# Side-chain replacements in a nanobody against hydrogenase maturation factor

The target is hydrogenase maturation factor: MEKMYSYKGFEVTVKLLDVRAVSSEFTYGPPVGYVAEARICTAEPRRPIGVPIRLVAEGNRVFGTIDDALAAGFGAAQHAIDDRAAP

The starting nanobody, numbered sequentially along its chain, is: EVQLVESGGGLVQPGRSLTLSCAASGFDIIFYLMGWYRQAPGKQRELVAAIWFELDYYADSVKGRFTISRDNAKNSIYLQMNSLRPEDTALYYCAAQNNLEDEYKDYWGQGTQVTVSS

Predicted complex (target, then binder):
Amino acid sequence: MEKMYSYKGFEVTVKLLDVRAVSSEFTYGPPVGYVAEARICTAEPRRPIGVPIRLVAEGNRVFGTIDDALAAGFGAAQHAIDDRAAP
Amino acid sequence: EVQLVESGGGLVQPGRSLTLSCAASGFDIIFYLMGWYRQAPGKQRELVAAIWFELDYYADSVKGRFTISRDNAKNSIYLQMNSLRPEDTALYYCAAQNNLEDEYKDYWGQGTQVTVSS
């Protein structure tokens, strides 16, 4: 799942990476949570800024809901954009 | 580049304990499914324990005796092996699997020998 945002002239894409239970054969079943991955690009021309930002919830926990993961990913991107513009 | 280095193996008597360590470099273990595998002579490699974010897994044969743990600051995982039995004798491998991406890539250590014998 991905969601696109605009912030201060940048384009932010937040992708959710599914985390699934572990079994003897590999991870399987429905998602038990999400990791957020934010990517920042300029608008025109569209160019990536920095490396993708991956994040989890506090305590190395995955996000329990899509909404929490998306909000955290967008927030991290906003912070990174704000730091780039800092004097 | 990417490396996984196991240590802590040795010869021990039945009923004793060992701690295995696996130090990772070249990647951040927090985003990988980290696991301990073992292979005894003439047998297939089997998953012993794994840690994946806040989730863990143990093979039935080691439940209650073995504990996997992770230290993100040292980029390392550990296997505490208690109440060791002769059937735990094997070459123990550390492995990392990137199950968050569509492209699947495993990294493996060289292994550390554990021998449980009188």

All structures and binding effects here are model predictions, and experiments might show something different.

## Nonpolar contacts across the CDR loops

The first variant combines Leu33→Val in the binder's CDR1 with Phe53→Tyr in CDR2. Leu33 rests on target Val22, while Phe53 sits among target Val19, Val35, Val56 and Val62. The modelled interaction gets weaker, and the starting design remains the running best. No reliable pose emerges for the variant. A hydroxyl may be unwelcome among the valines, or the shorter residue at 33 may lose its reach, but the two effects cannot be separated.

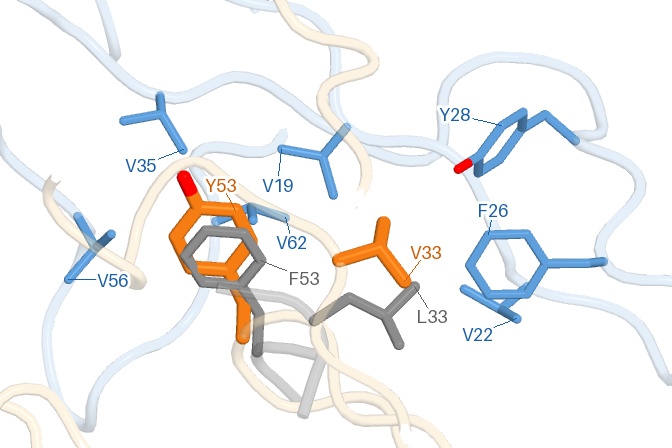
Phe53→Tyr and Leu33→Val near target Val19, Val22, Val35, Val56 and Val62, with old side chains in gray, new ones in orange and target residues in blue. The close-ups each come from a single predicted structure, whose polar contacts are dashed; only those that persist from model to model count as bonds in the text.

In CDR3, Leu100→Val shortens a side chain that lies against target Leu17. The result is a weaker modelled interaction, so leucine stays. The new contacts are uncertain, although valine plausibly falls short of a nonpolar surface that leucine can reach.

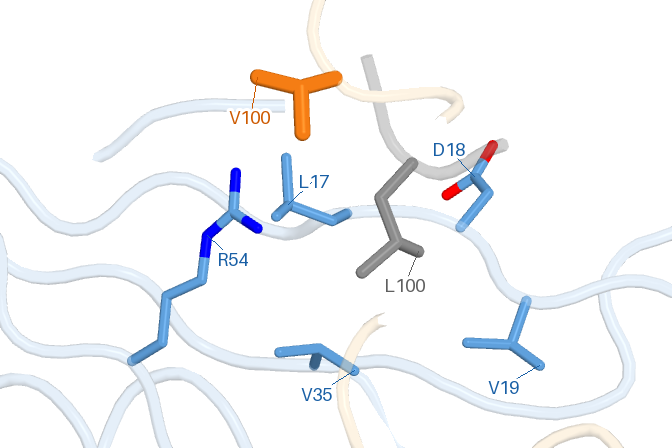
Leu100→Val, laid onto the earlier design's pose, with target Leu17, Val35 and Arg54.

The next variant pairs Phe53→Val, at the target's valine cluster, with Tyr104→Pro, at a CDR3 position that only grazes target Phe26. Together they weaken the modelled interaction, and neither is kept. The binder cannot be placed with confidence. Removing the ring at 53 could leave the cluster underfilled, and proline could distort CDR3; either might account for the loss.

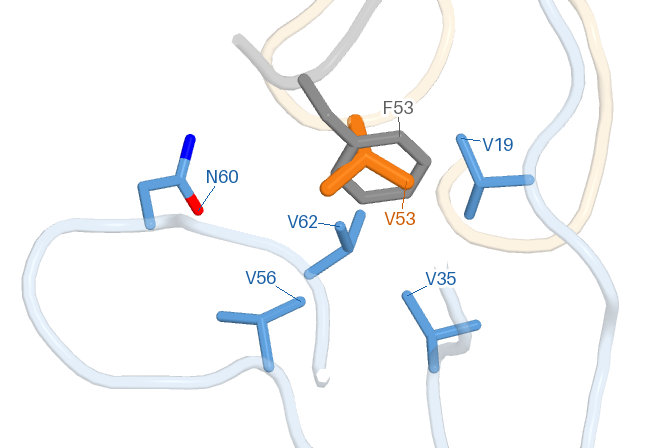
Phe53→Val among target Val19, Val35, Val56 and Val62.

Tyr57→Ser removes a CDR2 ring that lies along target Val22, Ser23 and Ser24, while Asn99→Tyr enlarges a CDR3 residue that brushes target Thr27. The modelled interaction is weaker than that of the running best, and the pair is dropped. With no dependable pose, lost packing along the target loop is a reasonable guess, though the added bulk at 99 may also matter.

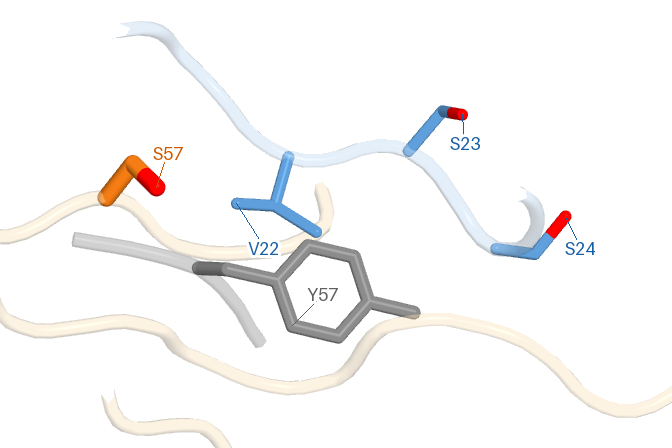
Tyr57→Ser beside target Val22, Ser23 and Ser24.

Trp52→Phe changes a CDR2 residue that contacts target Val19 and Val22 and donates a hydrogen bond to the backbone of target Arg20. The modelled interaction is essentially unchanged, and the running best retains tryptophan. Phenylalanine keeps the valine contacts without the hydrogen bond, and binder Leu55 now meets target Val32. This suggests that aromatic packing matters more at position 52 than the hydrogen bond does.

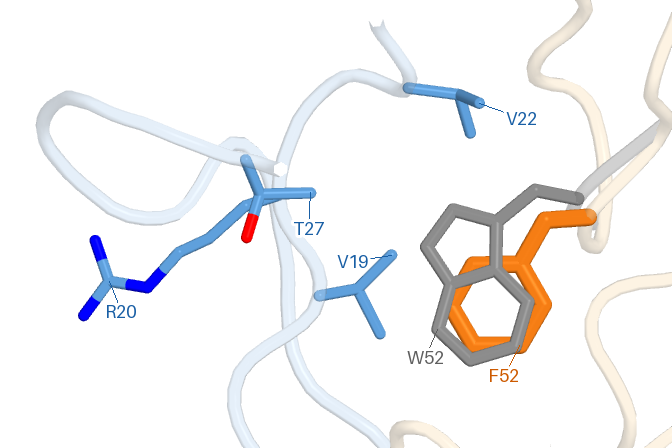
Trp52→Phe with target Val19, Arg20, Val22 and Thr27.

## The surface around target Arg54 and Val19

Leu100→Ile exchanges the CDR3 residue on target Leu17 for its isomer. This makes the modelled interaction weaker, and leucine again stays. The pose is too uncertain to interpret. Isoleucine and valine both branch close to the backbone, however, so the position appears to depend on the shape and reach of leucine as well as its hydrophobicity.

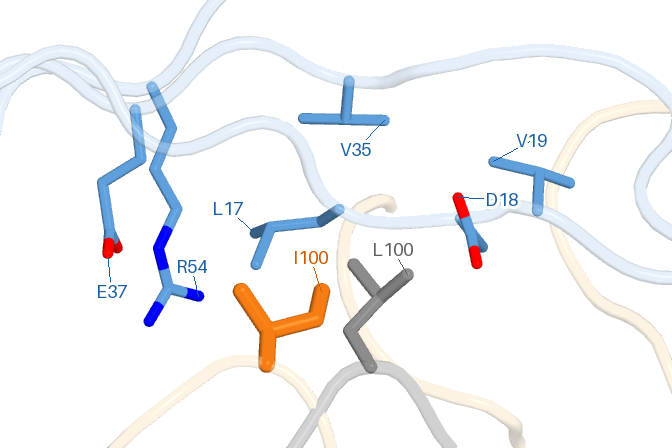
Leu100→Ile near target Leu17, Val35, Glu37 and Arg54.

Tyr32→Phe in CDR1 and Asn98→Asp in CDR3 alter residues that have no persistent contact with the target. The modelled interaction gets stronger, and both replacements enter the running best. Asp98 lightly touches target Arg54, against which binder Leu100 now also packs. A negative charge near this arginine, already paired with binder Glu101 in the starting design, is a plausible benefit, but a contribution from Phe32 cannot be excluded.

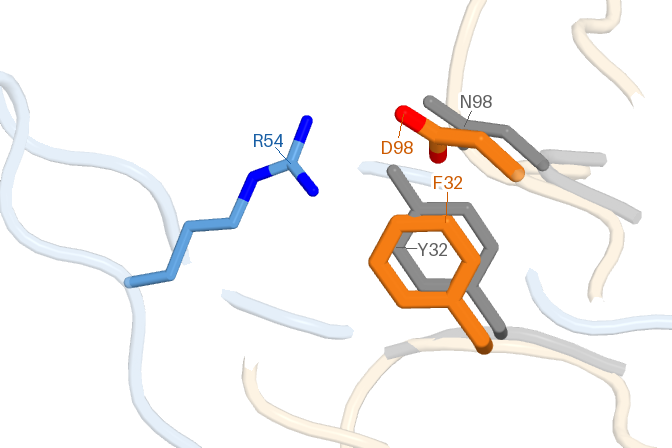
Asn98→Asp and Tyr32→Phe, shown with target Arg54.

Phe31→Tyr adds a hydroxyl to the CDR1 ring lying on target Val35 and Arg54, and Tyr57→Phe removes one from the ring along target Val22, Ser23 and Ser24. The combination gives a weaker modelled interaction and is set aside. Both rings keep their partners, but binder Leu100 loses its packing against target Arg54. A small shift around the arginine may be responsible, though it cannot be assigned to either replacement.

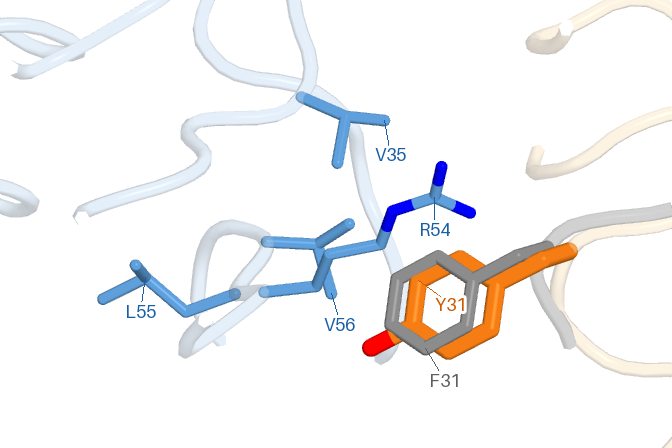
Phe31→Tyr beside target Val35, Arg54, Leu55 and Val56.

Phe31→Val, made alone, puts a small branched side chain in place of the ring on target Val35 and Arg54. The modelled interaction becomes much weaker, and phenylalanine is retained. No well-defined complex is predicted. A flat ring can cover both a valine and the long side chain of an arginine, an area that binder Val31 is probably too small to span.

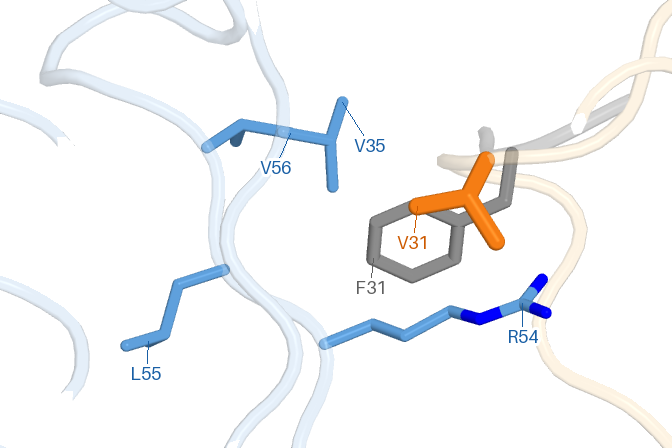
Phe31→Val with target Val35, Arg54, Leu55 and Val56.

In the running best, binder Trp52 lies against target Val19, Val22 and Thr27. With Trp52→Arg the modelled interaction gets far weaker, so the replacement is discarded. The arginine's contacts cannot be established, but a flexible, charged side chain is likely a poor substitute on a largely nonpolar patch that accepts either tryptophan or phenylalanine.

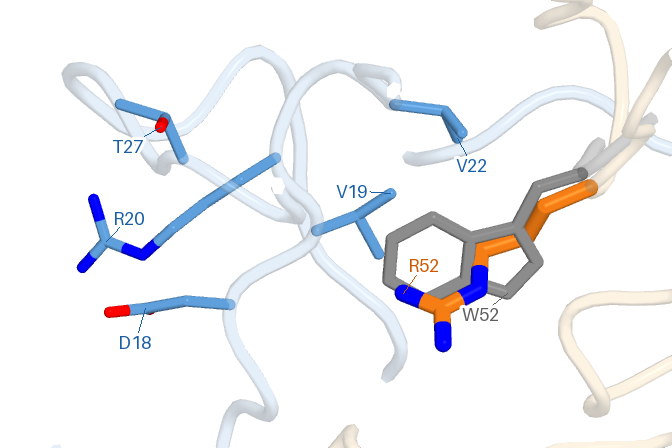
Trp52→Arg near target Val19, Arg20, Val22 and Thr27.

## The target loops around Asn60 and Val22

Ile30→Leu moves the branch point of a CDR1 residue that, in the running best, only skims target Asn60. A stronger modelled interaction follows, and Leu30 is carried forward. Leucine makes fuller contact with Asn60, probably because branching farther from the backbone places more of its surface against that side chain.

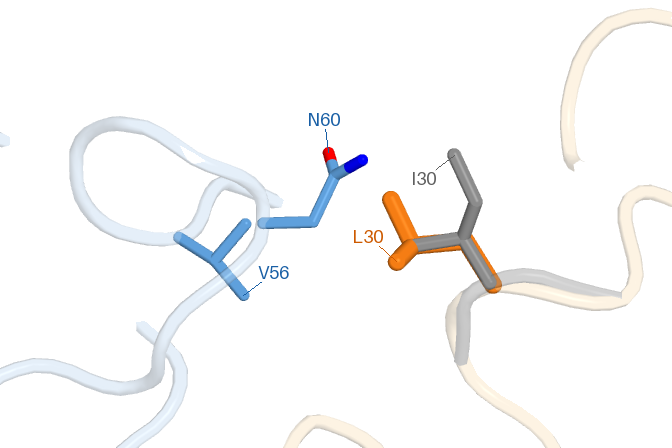
Ile30→Leu beside target Val56 and Asn60.

The binder's Leu55, in CDR2, touches target Val32, whereas its Lys105, in CDR3, has no lasting target contact. Leu55→Val and Lys105→Glu together strengthen the modelled interaction, and this variant becomes the running best. Val55 meets target Ala21 and Val22 as well as Val32. Binder Asp98 forms a salt bridge with target Arg54, while binder Trp52 gives up its contact with Val22. The gain may reflect a closer fit to the target loop, a more negative CDR3 near the arginine, or both.

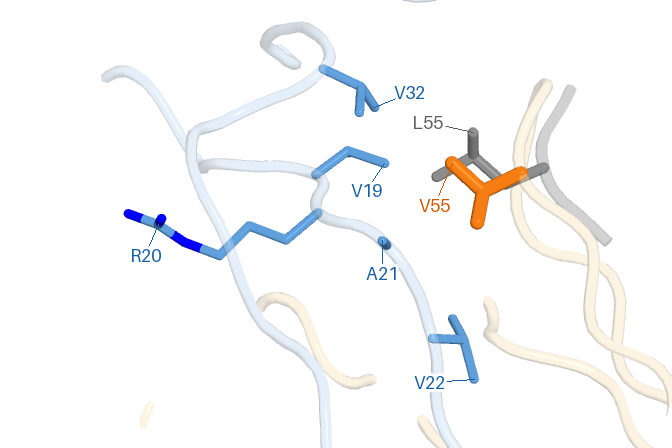
Binder Leu55→Val with target Ala21, Val22 and Val32.

Glu54→Trp replaces a CDR2 residue that lies along target Arg61 and hydrogen-bonds to the backbone of target Val62. The modelled interaction is much weaker, and glutamate stays. Tryptophan makes only glancing contact with Val62, keeping neither the hydrogen bond nor the packing against Arg61. Target Val22 also passes from binder Val55 back to Trp52. The large ring apparently cannot make up for a carboxylate that accepts a backbone hydrogen bond beside a positive residue.

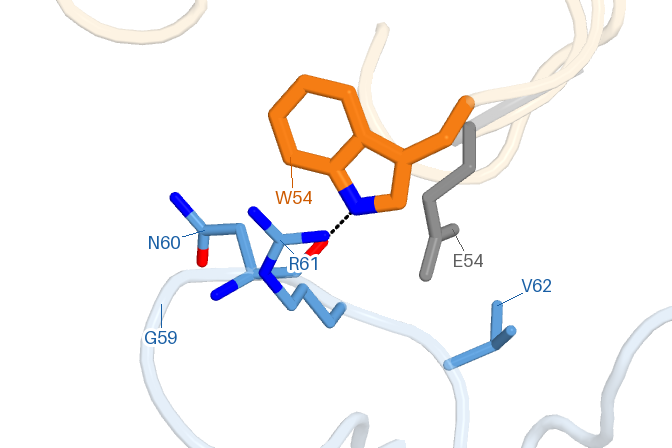
Binder Glu54→Trp beside target Gly59, Asn60, Arg61 and Val62.

Leu30→Arg introduces a long, charged side chain where leucine rests on target Asn60. This greatly weakens the modelled interaction and is not adopted. The prediction settles on no trustworthy pose. Loss of the compact nonpolar contact could contribute, as could a positive charge brought toward a region that already carries target Arg54 and Arg61.

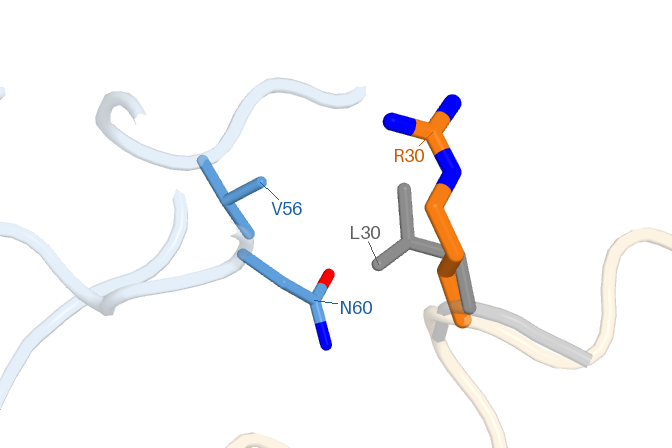
Leu30→Arg near target Val56 and Asn60.

Asn99→Gln lengthens by one methylene the CDR3 amide that just reaches target Thr27. Here the modelled interaction gets stronger, and Gln99 joins the running best. Glutamine touches Thr27 as lightly as asparagine does, so the contacts do not explain the improvement.

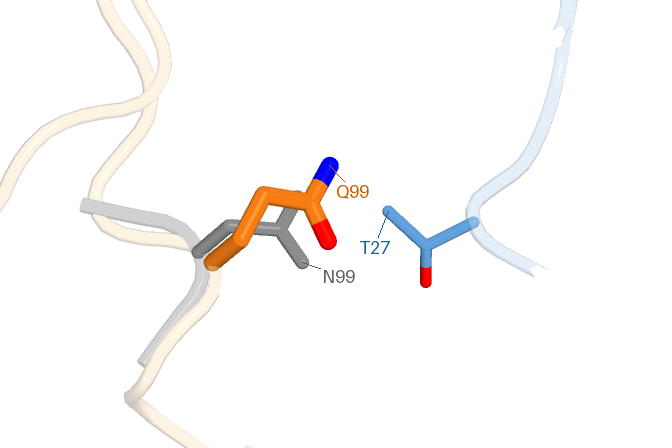
Asn99→Gln beside target Thr27.

Leu33→Tyr places an aromatic ring at the CDR1 position that contacts target Val22. Relative to the running best, which keeps leucine, the modelled interaction is far weaker. Tyrosine still meets Val22, but binder Tyr57 loses its contact with that residue and binder Trp52 loses its packing against target Arg20, while binder Val55 picks up target Val32, a contact that comes and goes. The larger ring seems to crowd its neighbours along the target loop.

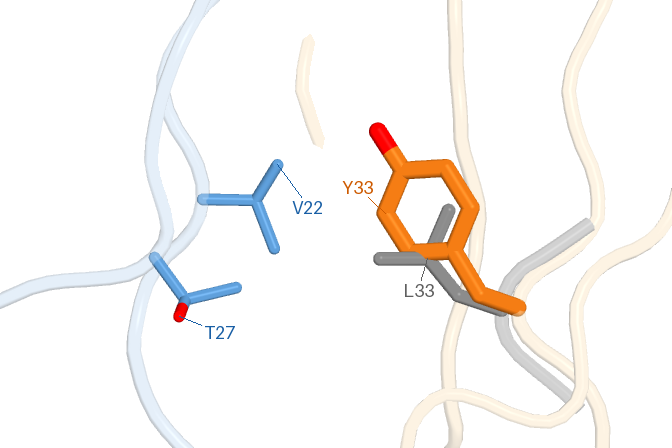
Leu33→Tyr with target Val22 and Thr27.

## The valine patch and its charged border

Trp52→Glu puts an acid in place of the ring that now lies on target Val19, Arg20 and Thr27. The modelled interaction weakens sharply, and tryptophan is kept. There is no reliable pose, and so no evidence of pairing with Arg20. Since both charges fare badly here while phenylalanine is tolerated, the likely requirement is a broad, uncharged ring.

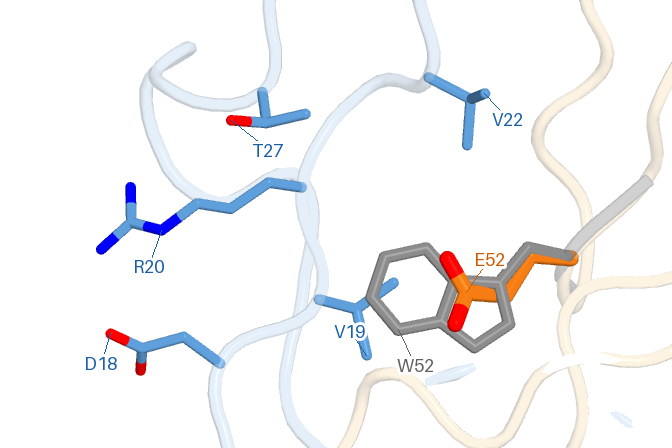
Trp52→Glu near target Asp18, Val19, Arg20 and Thr27.

Phe31→Lys substitutes a flexible, positive side chain for the ring against target Val35 and Arg54. The outcome is a much weaker modelled interaction, leaving the running best as it is. Where lysine would sit is uncertain, and it may be repelled by Arg54. Uncharged valine is also very costly here, though, so loss of the ring may be explanation enough.

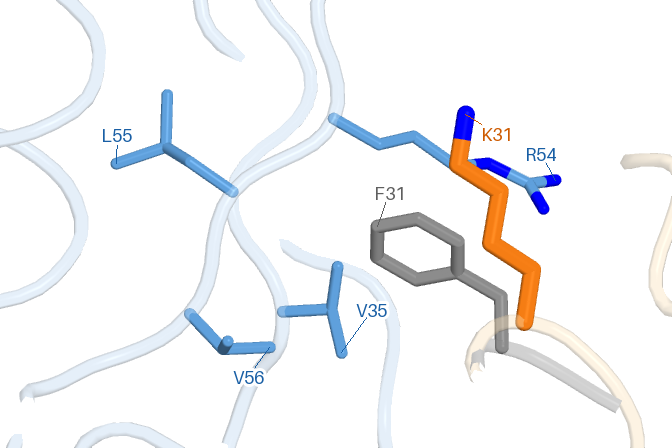
Phe31→Lys, superimposed on the earlier design's pose, with target Val35, Arg54, Leu55 and Val56.

Glu54→Asp keeps the charge but shortens the binder side chain that contacts target Arg61 and hydrogen-bonds to the Val62 backbone. The modelled interaction gets far weaker, and the replacement is rejected. Aspartate still touches Arg61 but lacks the hydrogen bond. Tryptophan loses the same bond, which suggests that reaching the target backbone is central to the role of glutamate.

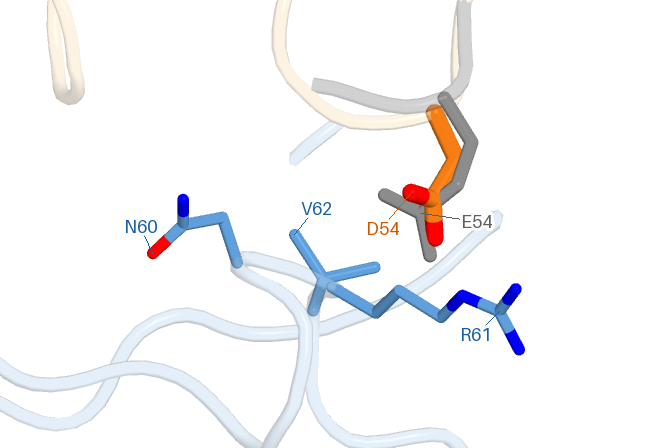
Binder Glu54→Asp beside target Asn60, Arg61 and Val62.

## The interface as a whole

The best design overall carries Ile30→Leu, Tyr32→Phe, Leu55→Val, Asn98→Asp, Asn99→Gln and Lys105→Glu. Its modelled interaction is far stronger than that of the starting design, and its interface is predicted with confidence.

Its sequence is: EVQLVESGGGLVQPGRSLTLSCAASGFDILFFLMGWYRQAPGKQRELVAAIWFEVDYYADSVKGRFTISRDNAKNSIYLQMNSLRPEDTALYYCAAQDQLEDEYEDYWGQGTQVTVSS

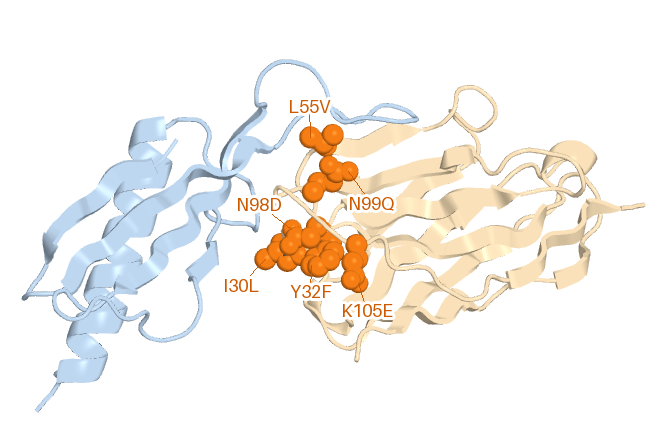
The whole final complex, with the target in pale blue, the binder in pale orange and the side chains that differ from the start as orange spheres.

The predictions favor a binder that covers the target's exposed valines with aromatic rings. Binder Phe31 lies on target Val35 and Arg54, and binder Phe53 among target Val19, Val35, Val56 and Val62. Binder Trp52 covers target Val19, Arg20 and Thr27, and phenylalanine serves about as well there in the starting design. Along the target loop from Ala21 to Ser24, the favored arrangement uses binder Leu33, Val55 and Tyr57 with the untested framework residue Leu47. The evidence for positions 53, 55 and 57 comes only from paired replacements.

Around this core, shape and reach appear decisive. Leucine is preferred to isoleucine both at binder position 30, against target Asn60, and at position 100, against target Leu17, Val35 and Arg54. Binder position 54 calls for glutamate, which is long enough to reach the backbone of target Val62. An acidic CDR3 is also favored, with Asp98 and Glu101 forming salt bridges to target Arg54, although Glu101 sits close to the like charge of target Glu37. Binder Gln99 helps for no evident reason, while Phe32 and Glu105 are never assessed apart from their companion replacements.

The predictions argue against a charge at binder position 52, a positive residue at 30 or 31, loss of the ring at 31, a bulky ring at 33, branching near the backbone at 100, and replacements at 54 that give up the backbone hydrogen bond.